Designing a nanobody against a Sordariales SH3 domain-containing protein

The target is an SH3 domain-containing protein from Sordariales: MKLTSTLTLALPLLTFATPLTLNTRDAGTAKTCSINSQAVVNCRAGPSRDYSIVRIAQPQQQLSIQCMLDGEPIDGEKAWGYIPSWDCWLSIRWTDLGCKRALPTCS

The starting nanobody, numbered sequentially along its chain, is: EVQLVESGGGLVQAGGSLGLSCSASGLDISKYAMGWYRQAPGKQREFVARITADGYADYADTVKGRFTISRDNAKNTVYLQMNSLKPEDTAVYYCSSKVTADLTYWGQGTLVTVSS

Predicted complex (target, then binder):
Amino acid sequence: MKLTSTLTLALPLLTFATPLTLNTRDAGTAKTCSINSQAVVNCRAGPSRDYSIVRIAQPQQQLSIQCMLDGEPIDGEKAWGYIPSWDCWLSIRWTDLGCKRALPTCS
Amino acid sequence: EVQLVESGGGLVQAGGSLGLSCSASGLDISKYAMGWYRQAPGKQREFVARITADGYADYADTVKGRFTISRDNAKNTVYLQMNSLKPEDTAVYYCSSKVTADLTYWGQGTLVTVSS
Repeated sequence: MKLTSTLTLALPLLTFATPLTLNTRDAGTAKTCSINSQAVVNCRAGPSRDYSIVRIAQPQQQLSIQCMLDGEPIDGEKAWGYIPSWDCWLSIRWTDLGCKRALPTCS
Repeated sequence: EVQLVESGGGLVQAGGSLGLSCSASGLDISKYAMGWYRQAPGKQREFVARITADGYADYADTVKGRFTISRDNAKNTVYLQMNSLKPEDTAVYYCSSKVTADLTYWGQGTLVTVSS
């Protein structure tokens, strides 16, 4: 008597080596950061206070920040985060403490 | 690939109006701020208008009150309504999207000529 348990469940290989295409996604991965300030925070056309204000962020507002770049120091913090949905820069000085650690440098 | 295609440029008399469109493909504009810039012959490209993903608009001082930027995310399209046109508004108008700090997509441009 032969046991014919050759019921091989052919799982479709969903782990195919098809390259992940990100060309229609975000241009990079943004991180949600919270505004940690008692006052409104300006988001500017560039990474210094010499640039015009594009938008104002509210205290506690959550924002998708893509990357950071050094600009004018604000209270000793040189990093400014880029917000793609607003096309502006906001000083990392005014974000939650975990924000800077989570963000890459802008390329 | 990302393409931004402007349309609606042409010849218009001073004091007239013209509407520009920018159709995007390969990019979901609902995630990004969109903008209009212009370049007159012999001049540098200059900012005209920006609209945030959530609809907040910002304008160059030279066009405030005359130009209106808008977006239709369902059509993946951005518009520039230009009223009270002046000869100094003559330029090639470009649609743009700055999708990262380093990467800006530009359209081919559409020529607007305002005659007196």

All structures and binding outcomes here are computer predictions, judged by a model's score for the interface rather than by measurement.

The first candidate makes two binder replacements, K to T at position 31 in CDR1 and D to S at position 102 in CDR3, and the pair is expected to help. Residue 31 only grazes target P84 and S85 in either form. Binder D102 rests against target S107, whereas the smaller, neutral S102 hydrogen bonds to its backbone. This comparison alone cannot divide the credit, and both replacements enter the working design.

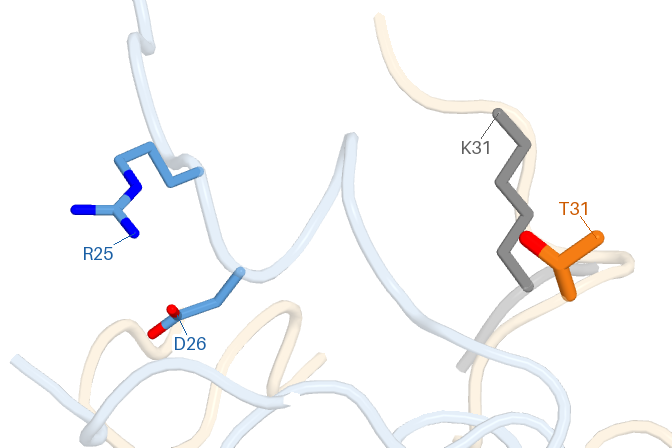
K to T at binder position 31, with the old side chain in gray, the new one in orange, and target R25 and D26 in blue. Only one of the repeated predictions is pictured each time, with dashes for its possible hydrogen bonds; a bond that most other predictions lack is treated as absent in the text.

Replacing T with R at position 100 in CDR3 is expected to enhance affinity. The threonine lies against target D26, A27 and Q66, while the arginine keeps only Q66. A positive charge may suit the neighborhood of the acidic D26, but no salt bridge appears, and the contacts do not explain the gain. R100 is carried forward.

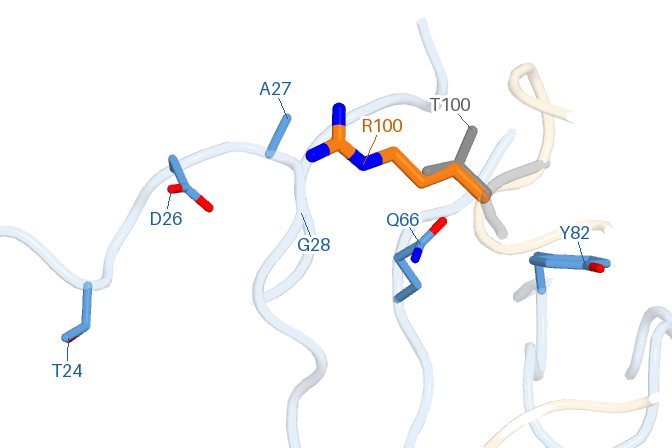
T to R at binder position 100, with target D26, A27, Q66 and Y82.

The next candidate combines T to M at position 52 in CDR2 with K to M at position 98 in CDR3, and it is far inferior by the score. In the working design, T52 sits against target R55 and W86, while K98 contacts target Y82 and D87 and hydrogen bonds to Y82 through its backbone. With the methionines, the binder cannot be placed reliably. Extra bulk at 52 or lost charge at 98 could be responsible, and neither replacement is kept.

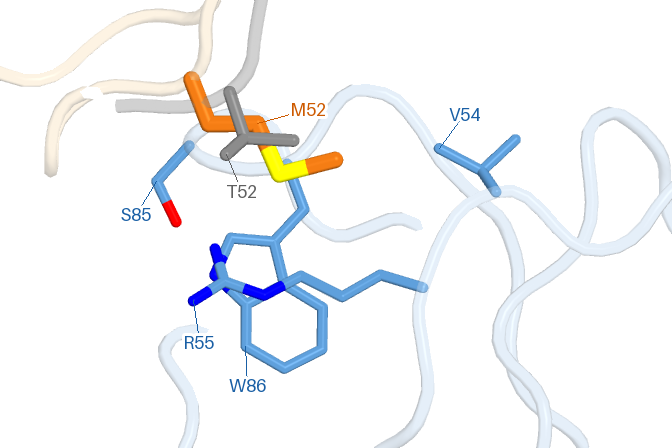
T to M at binder position 52, with target V54, R55, S85 and W86.

R to N at position 50 in CDR2 is expected to reduce affinity sharply. Binder R50 lies against target V54 and D87 and forms a salt bridge with the latter. Asparagine has neither the reach nor the charge for that pairing, which may be why no dependable binding geometry emerges. The working design keeps R50.

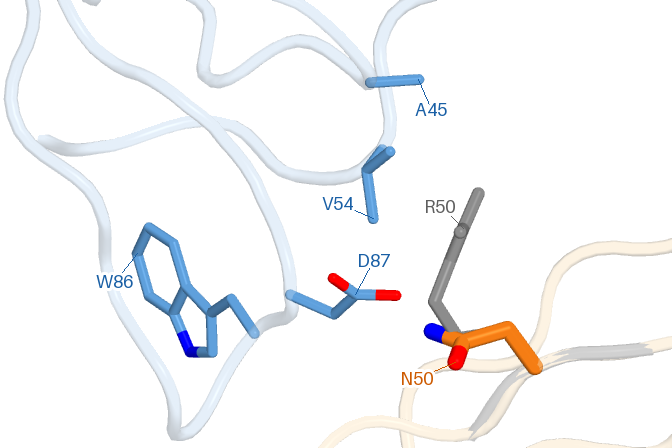
R to N at binder position 50, overlaid on the earlier design's pose, with target A45, V54, W86 and D87.

D to N at position 58 in CDR2 is superior by the score. The aspartate hardly reaches target V54, but the asparagine settles against it and hydrogen bonds to its backbone. The two side chains are nearly the same size, so the gain probably comes from chemistry: an amide carries no charge and can donate a hydrogen bond, which a carboxylate cannot. N58 joins the working design.

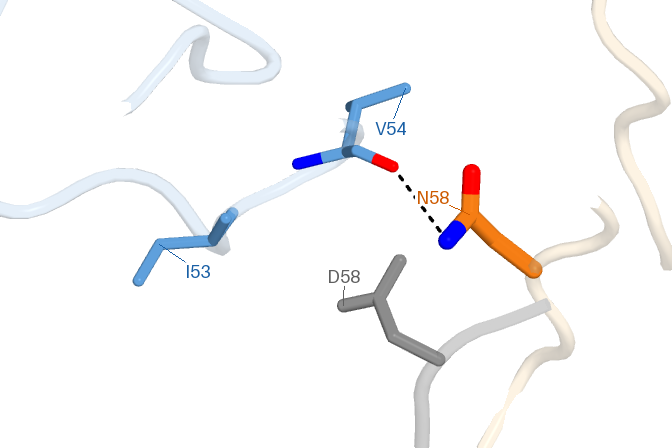
D to N at binder position 58, with target I53 and V54.

Together, A to F at position 33 in CDR1 and D to E at position 54 in CDR2 are expected to hurt badly. Binder A33 makes backbone-to-backbone hydrogen bonds with target P84 and S85 and fits against W86 and D87, while binder D54 forms a salt bridge with target R55. The candidate yields no trustworthy pose. A phenyl ring may not fit where the backbones approach so closely, although the glutamate could also contribute. Both replacements are dropped.

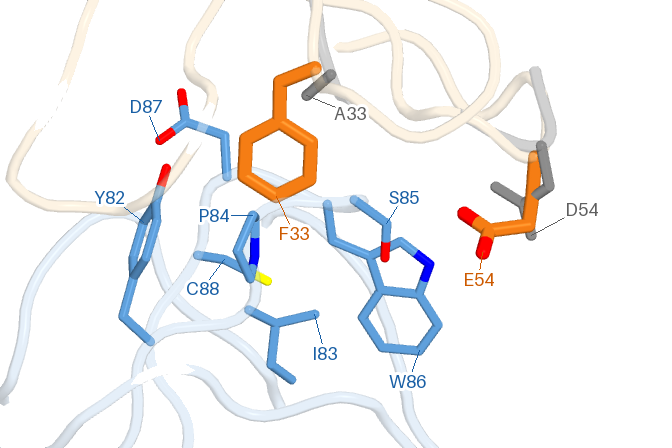
A to F at binder position 33 and D to E at position 54, overlaid on the earlier design's pose, with target Y82 through C88.

Y to L at position 56 in CDR2 is inferior by the score. Both side chains lean on target R55, but a flat aromatic ring may be a better partner for arginine's guanidinium group than a branched aliphatic chain. A contact between binder R100 and target A27, present in the current working design, also disappears. Y56 stays.

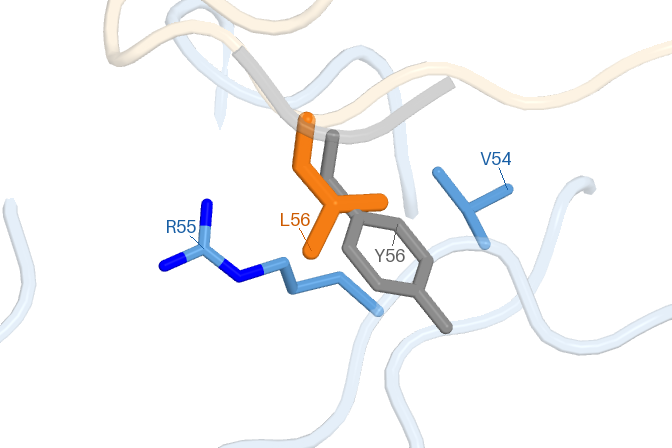
Y to L at binder position 56, with target V54 and R55.

With R to S at position 50, affinity is expected to fall. Serine makes no lasting contact with the target, so the salt bridge to target D87 and the packing against V54 are gone, and the binder shifts its position. This suggests that the long, charged arginine helps hold the orientation, and it is retained.

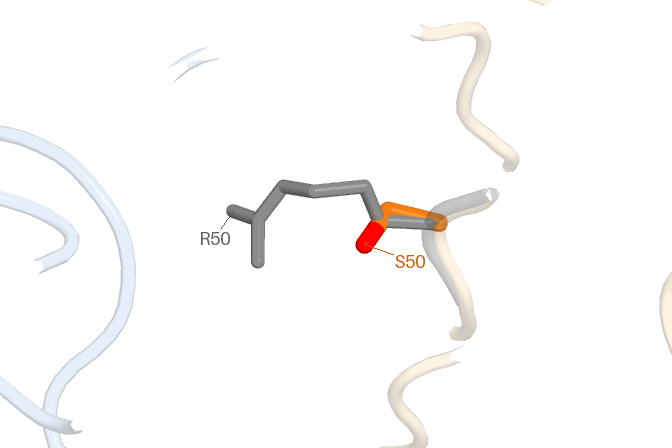
R to S at binder position 50, with the old binder overlaid on the new pose and no target residue near enough to draw.

T to K at position 31 restores the starting residue and is about level by the score. Either side chain merely brushes target P84 and S85. Binder R100 again loses touch with target A27, here without evident cost, so that contact seems unimportant. The reversal also suggests that the first candidate owes its gain mainly to position 102. The working design keeps T31.

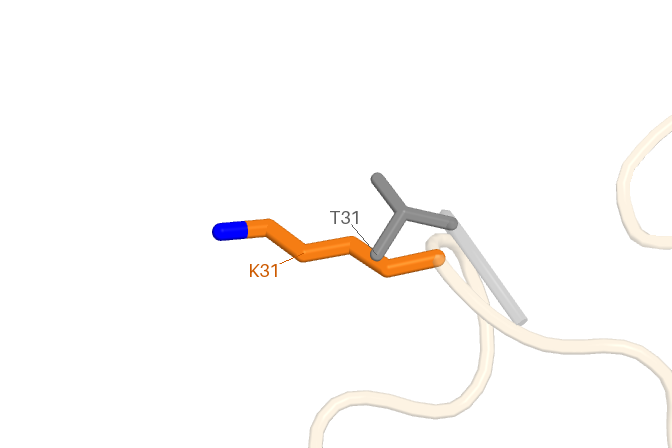
T to K at binder position 31, with no target residue near enough to draw.

R to A at position 50 is expected to hurt. Alanine keeps none of the arginine's hold on target V54 and D87, and binder R100 loses target A27. Binder K98 now forms a salt bridge with D87, but this apparently does not make up for the missing arginine. Asparagine, serine and alanine all lack its length and charge, a likely common cause, though why asparagine fares worst is unexplained. R50 remains.

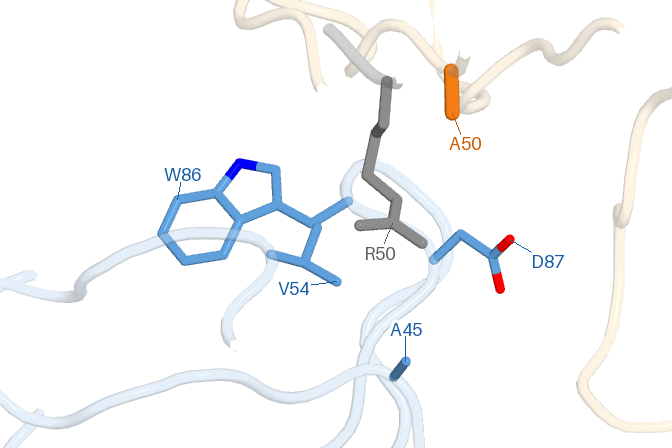
R to A at binder position 50, with target A45, V54, W86 and D87.

Made on its own, D to E at position 54 is inferior by the score. Glutamate preserves the salt bridge with target R55 and adds a hydrogen bond to target W86, but the binder moves. Accommodating the extra methylene may cost more than the new bond returns, and D54 is kept. The penalty is smaller than when this replacement accompanies F33, which implies that the phenylalanine does harm of its own in that pair.

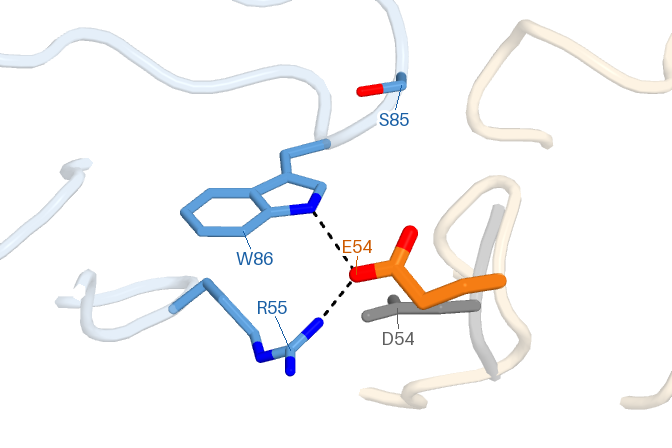
D to E at binder position 54, with target R55, S85 and W86.

N to E at position 58 is expected to reduce affinity greatly. The asparagine's hydrogen bond and packing with target V54 vanish, and the glutamate finds no stable partner. As the pose changes, binder R50 loses V54 and binder K98 loses its backbone bond to target Y82. A new salt bridge from K98 to target D87 and a contact from binder Y105 to target L22 do not compensate. Both acids trail asparagine here, so the site probably disfavors negative charge, especially on a longer side chain. N58 stays.

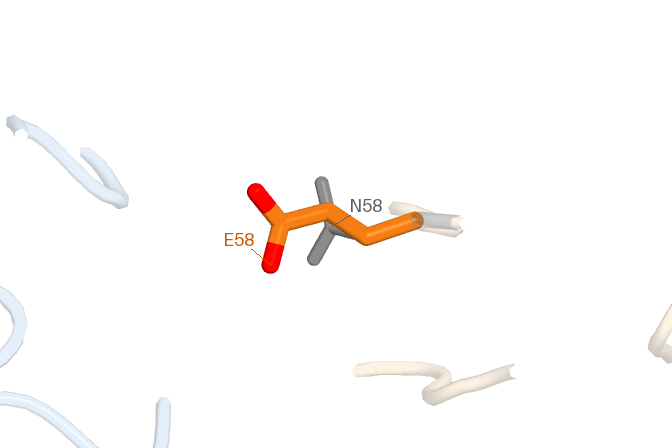
N to E at binder position 58, with the old binder overlaid on the new pose and no target residue near enough to draw.

K to R at position 98 is expected to help. Like the lysine, the arginine lies against target Y82 and D87 and hydrogen bonds to Y82 through its backbone, so the contacts alone do not account for the difference. Its broad, flat guanidinium group may better suit a site between an aromatic ring and a carboxylate. The working design takes R98.

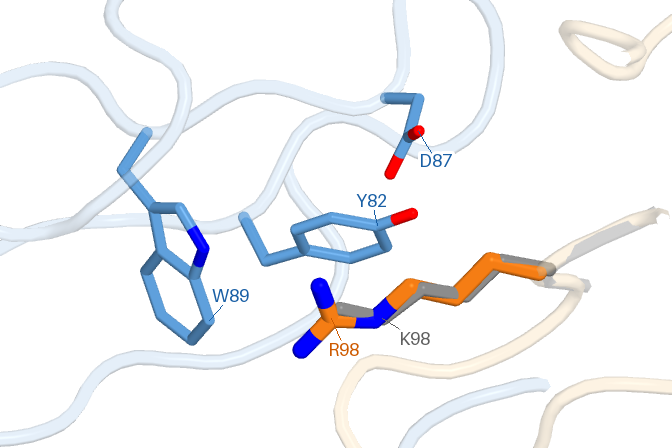
K to R at binder position 98, with target Y82, D87 and W89.

Y to E at position 56 is expected to reduce affinity. The glutamate still rests on target R55 and even forms a salt bridge with it, while binder S102 loses its hydrogen bond to the backbone of target S107. Since R55 already pairs with binder D54, another acid may add little. Leucine and glutamate both fall short of tyrosine, which points to a preference for the ring, and Y56 is retained.

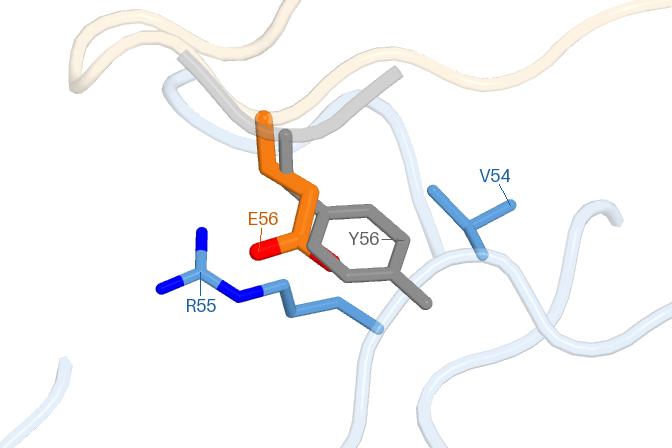
Y to E at binder position 56, with target V54 and R55.

A to G at position 53 in CDR2 is inferior by the score. The backbone-to-backbone hydrogen bond with target S85 survives, but the packing against that residue leaves with the methyl group. That small contact seems to matter, and glycine may also make the loop more flexible. A53 is kept.

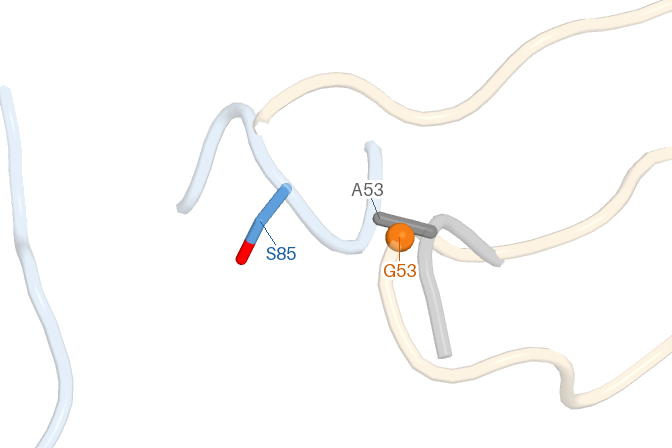
A to G at binder position 53, with target S85.

S to N at position 102 is expected to leave affinity about the same. Asparagine gives up the hydrogen bond to the backbone of target S107 and only skims C106 and S107, while binder A33 gains a backbone bond with target S85. These changes may offset each other. Alternatively, what matters at 102 may be the absence of the original negative charge beside the end of the target chain. S102 stays in the working design.

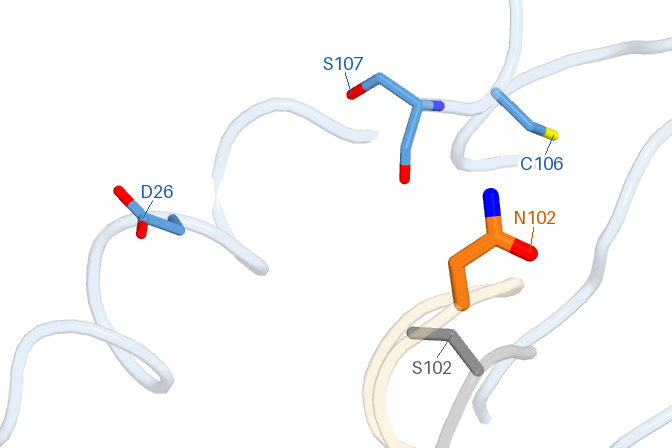
S to N at binder position 102, with target D26, C106 and S107.

A candidate pairing A to L at position 53 with A to D at position 101 in CDR3 is far inferior by the score. Binder A53 sits against target S85, bonded backbone to backbone. Binder A101 nestles among target Y82, W89 and C106, and its backbone hydrogen bonds to target Q66. After the replacements, no reliable complex is predicted. Leucine may crowd the first site, and aspartate would put a charge in the largely nonpolar second, but their effects cannot be separated. Neither is adopted.

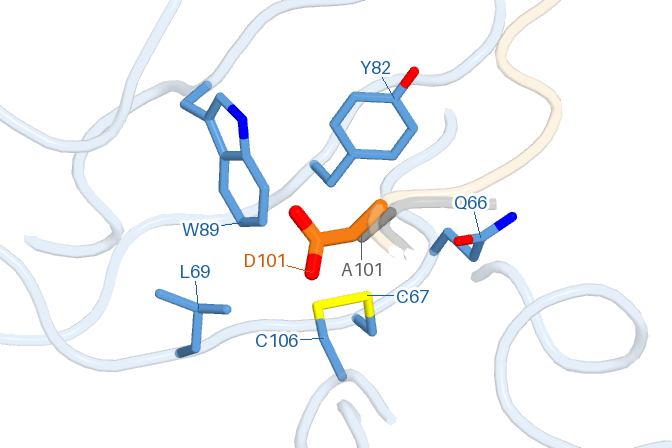
A to D at binder position 101, overlaid on the earlier design's pose, with target Q66, Y82, W89 and C106.

The best design overall carries T31, N58, R98, R100 and S102. It is far superior to the start by the score, and its interface is predicted with confidence. Its sequence is: EVQLVESGGGLVQAGGSLGLSCSASGLDISTYAMGWYRQAPGKQREFVARITADGYANYADTVKGRFTISRDNAKNTVYLQMNSLKPEDTAVYYCSSRVRASLTYWGQGTLVTVSS

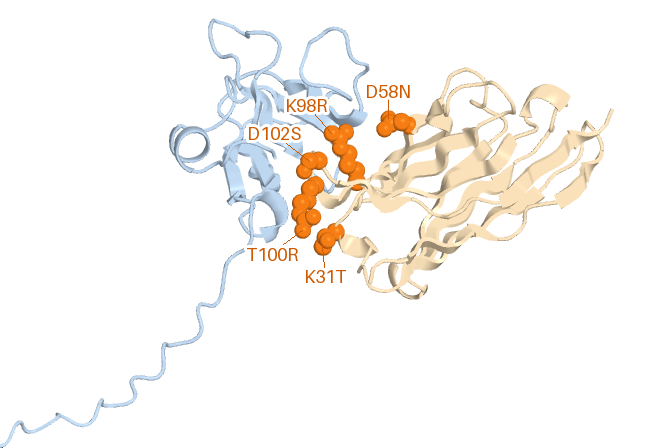
The whole final complex, with the target in pale blue, the binder in pale orange, and side chains that differ from the start as orange spheres.

Against this target, the predictions favor a binder that brings its backbone close to target P84 and S85 and matches the nearby charges. In CDR2, that means a long, positive arginine at 50 for target D87, a short aspartate at 54 and an aromatic tyrosine at 56 for target R55, and a neutral asparagine at 58 for the backbone of target V54. In CDR3, they favor arginine at 98 beside target Y82 and D87, arginine at 100 beside target Q66, and probably a neutral polar residue at 102. Binder position 31 accepts either lysine or threonine.

The predictions also favor keeping the binder's small, closely fitted A33, T52, A53 and A101, although the evidence against enlarging them comes from paired replacements. They disfavor a short, neutral side chain at 50, glycine at 53, a longer acid at 54, loss of the ring at 56 and an acid at 58. An added hydrogen bond or salt bridge is no assurance of better predicted binding, particularly when the pose moves or other contacts are lost.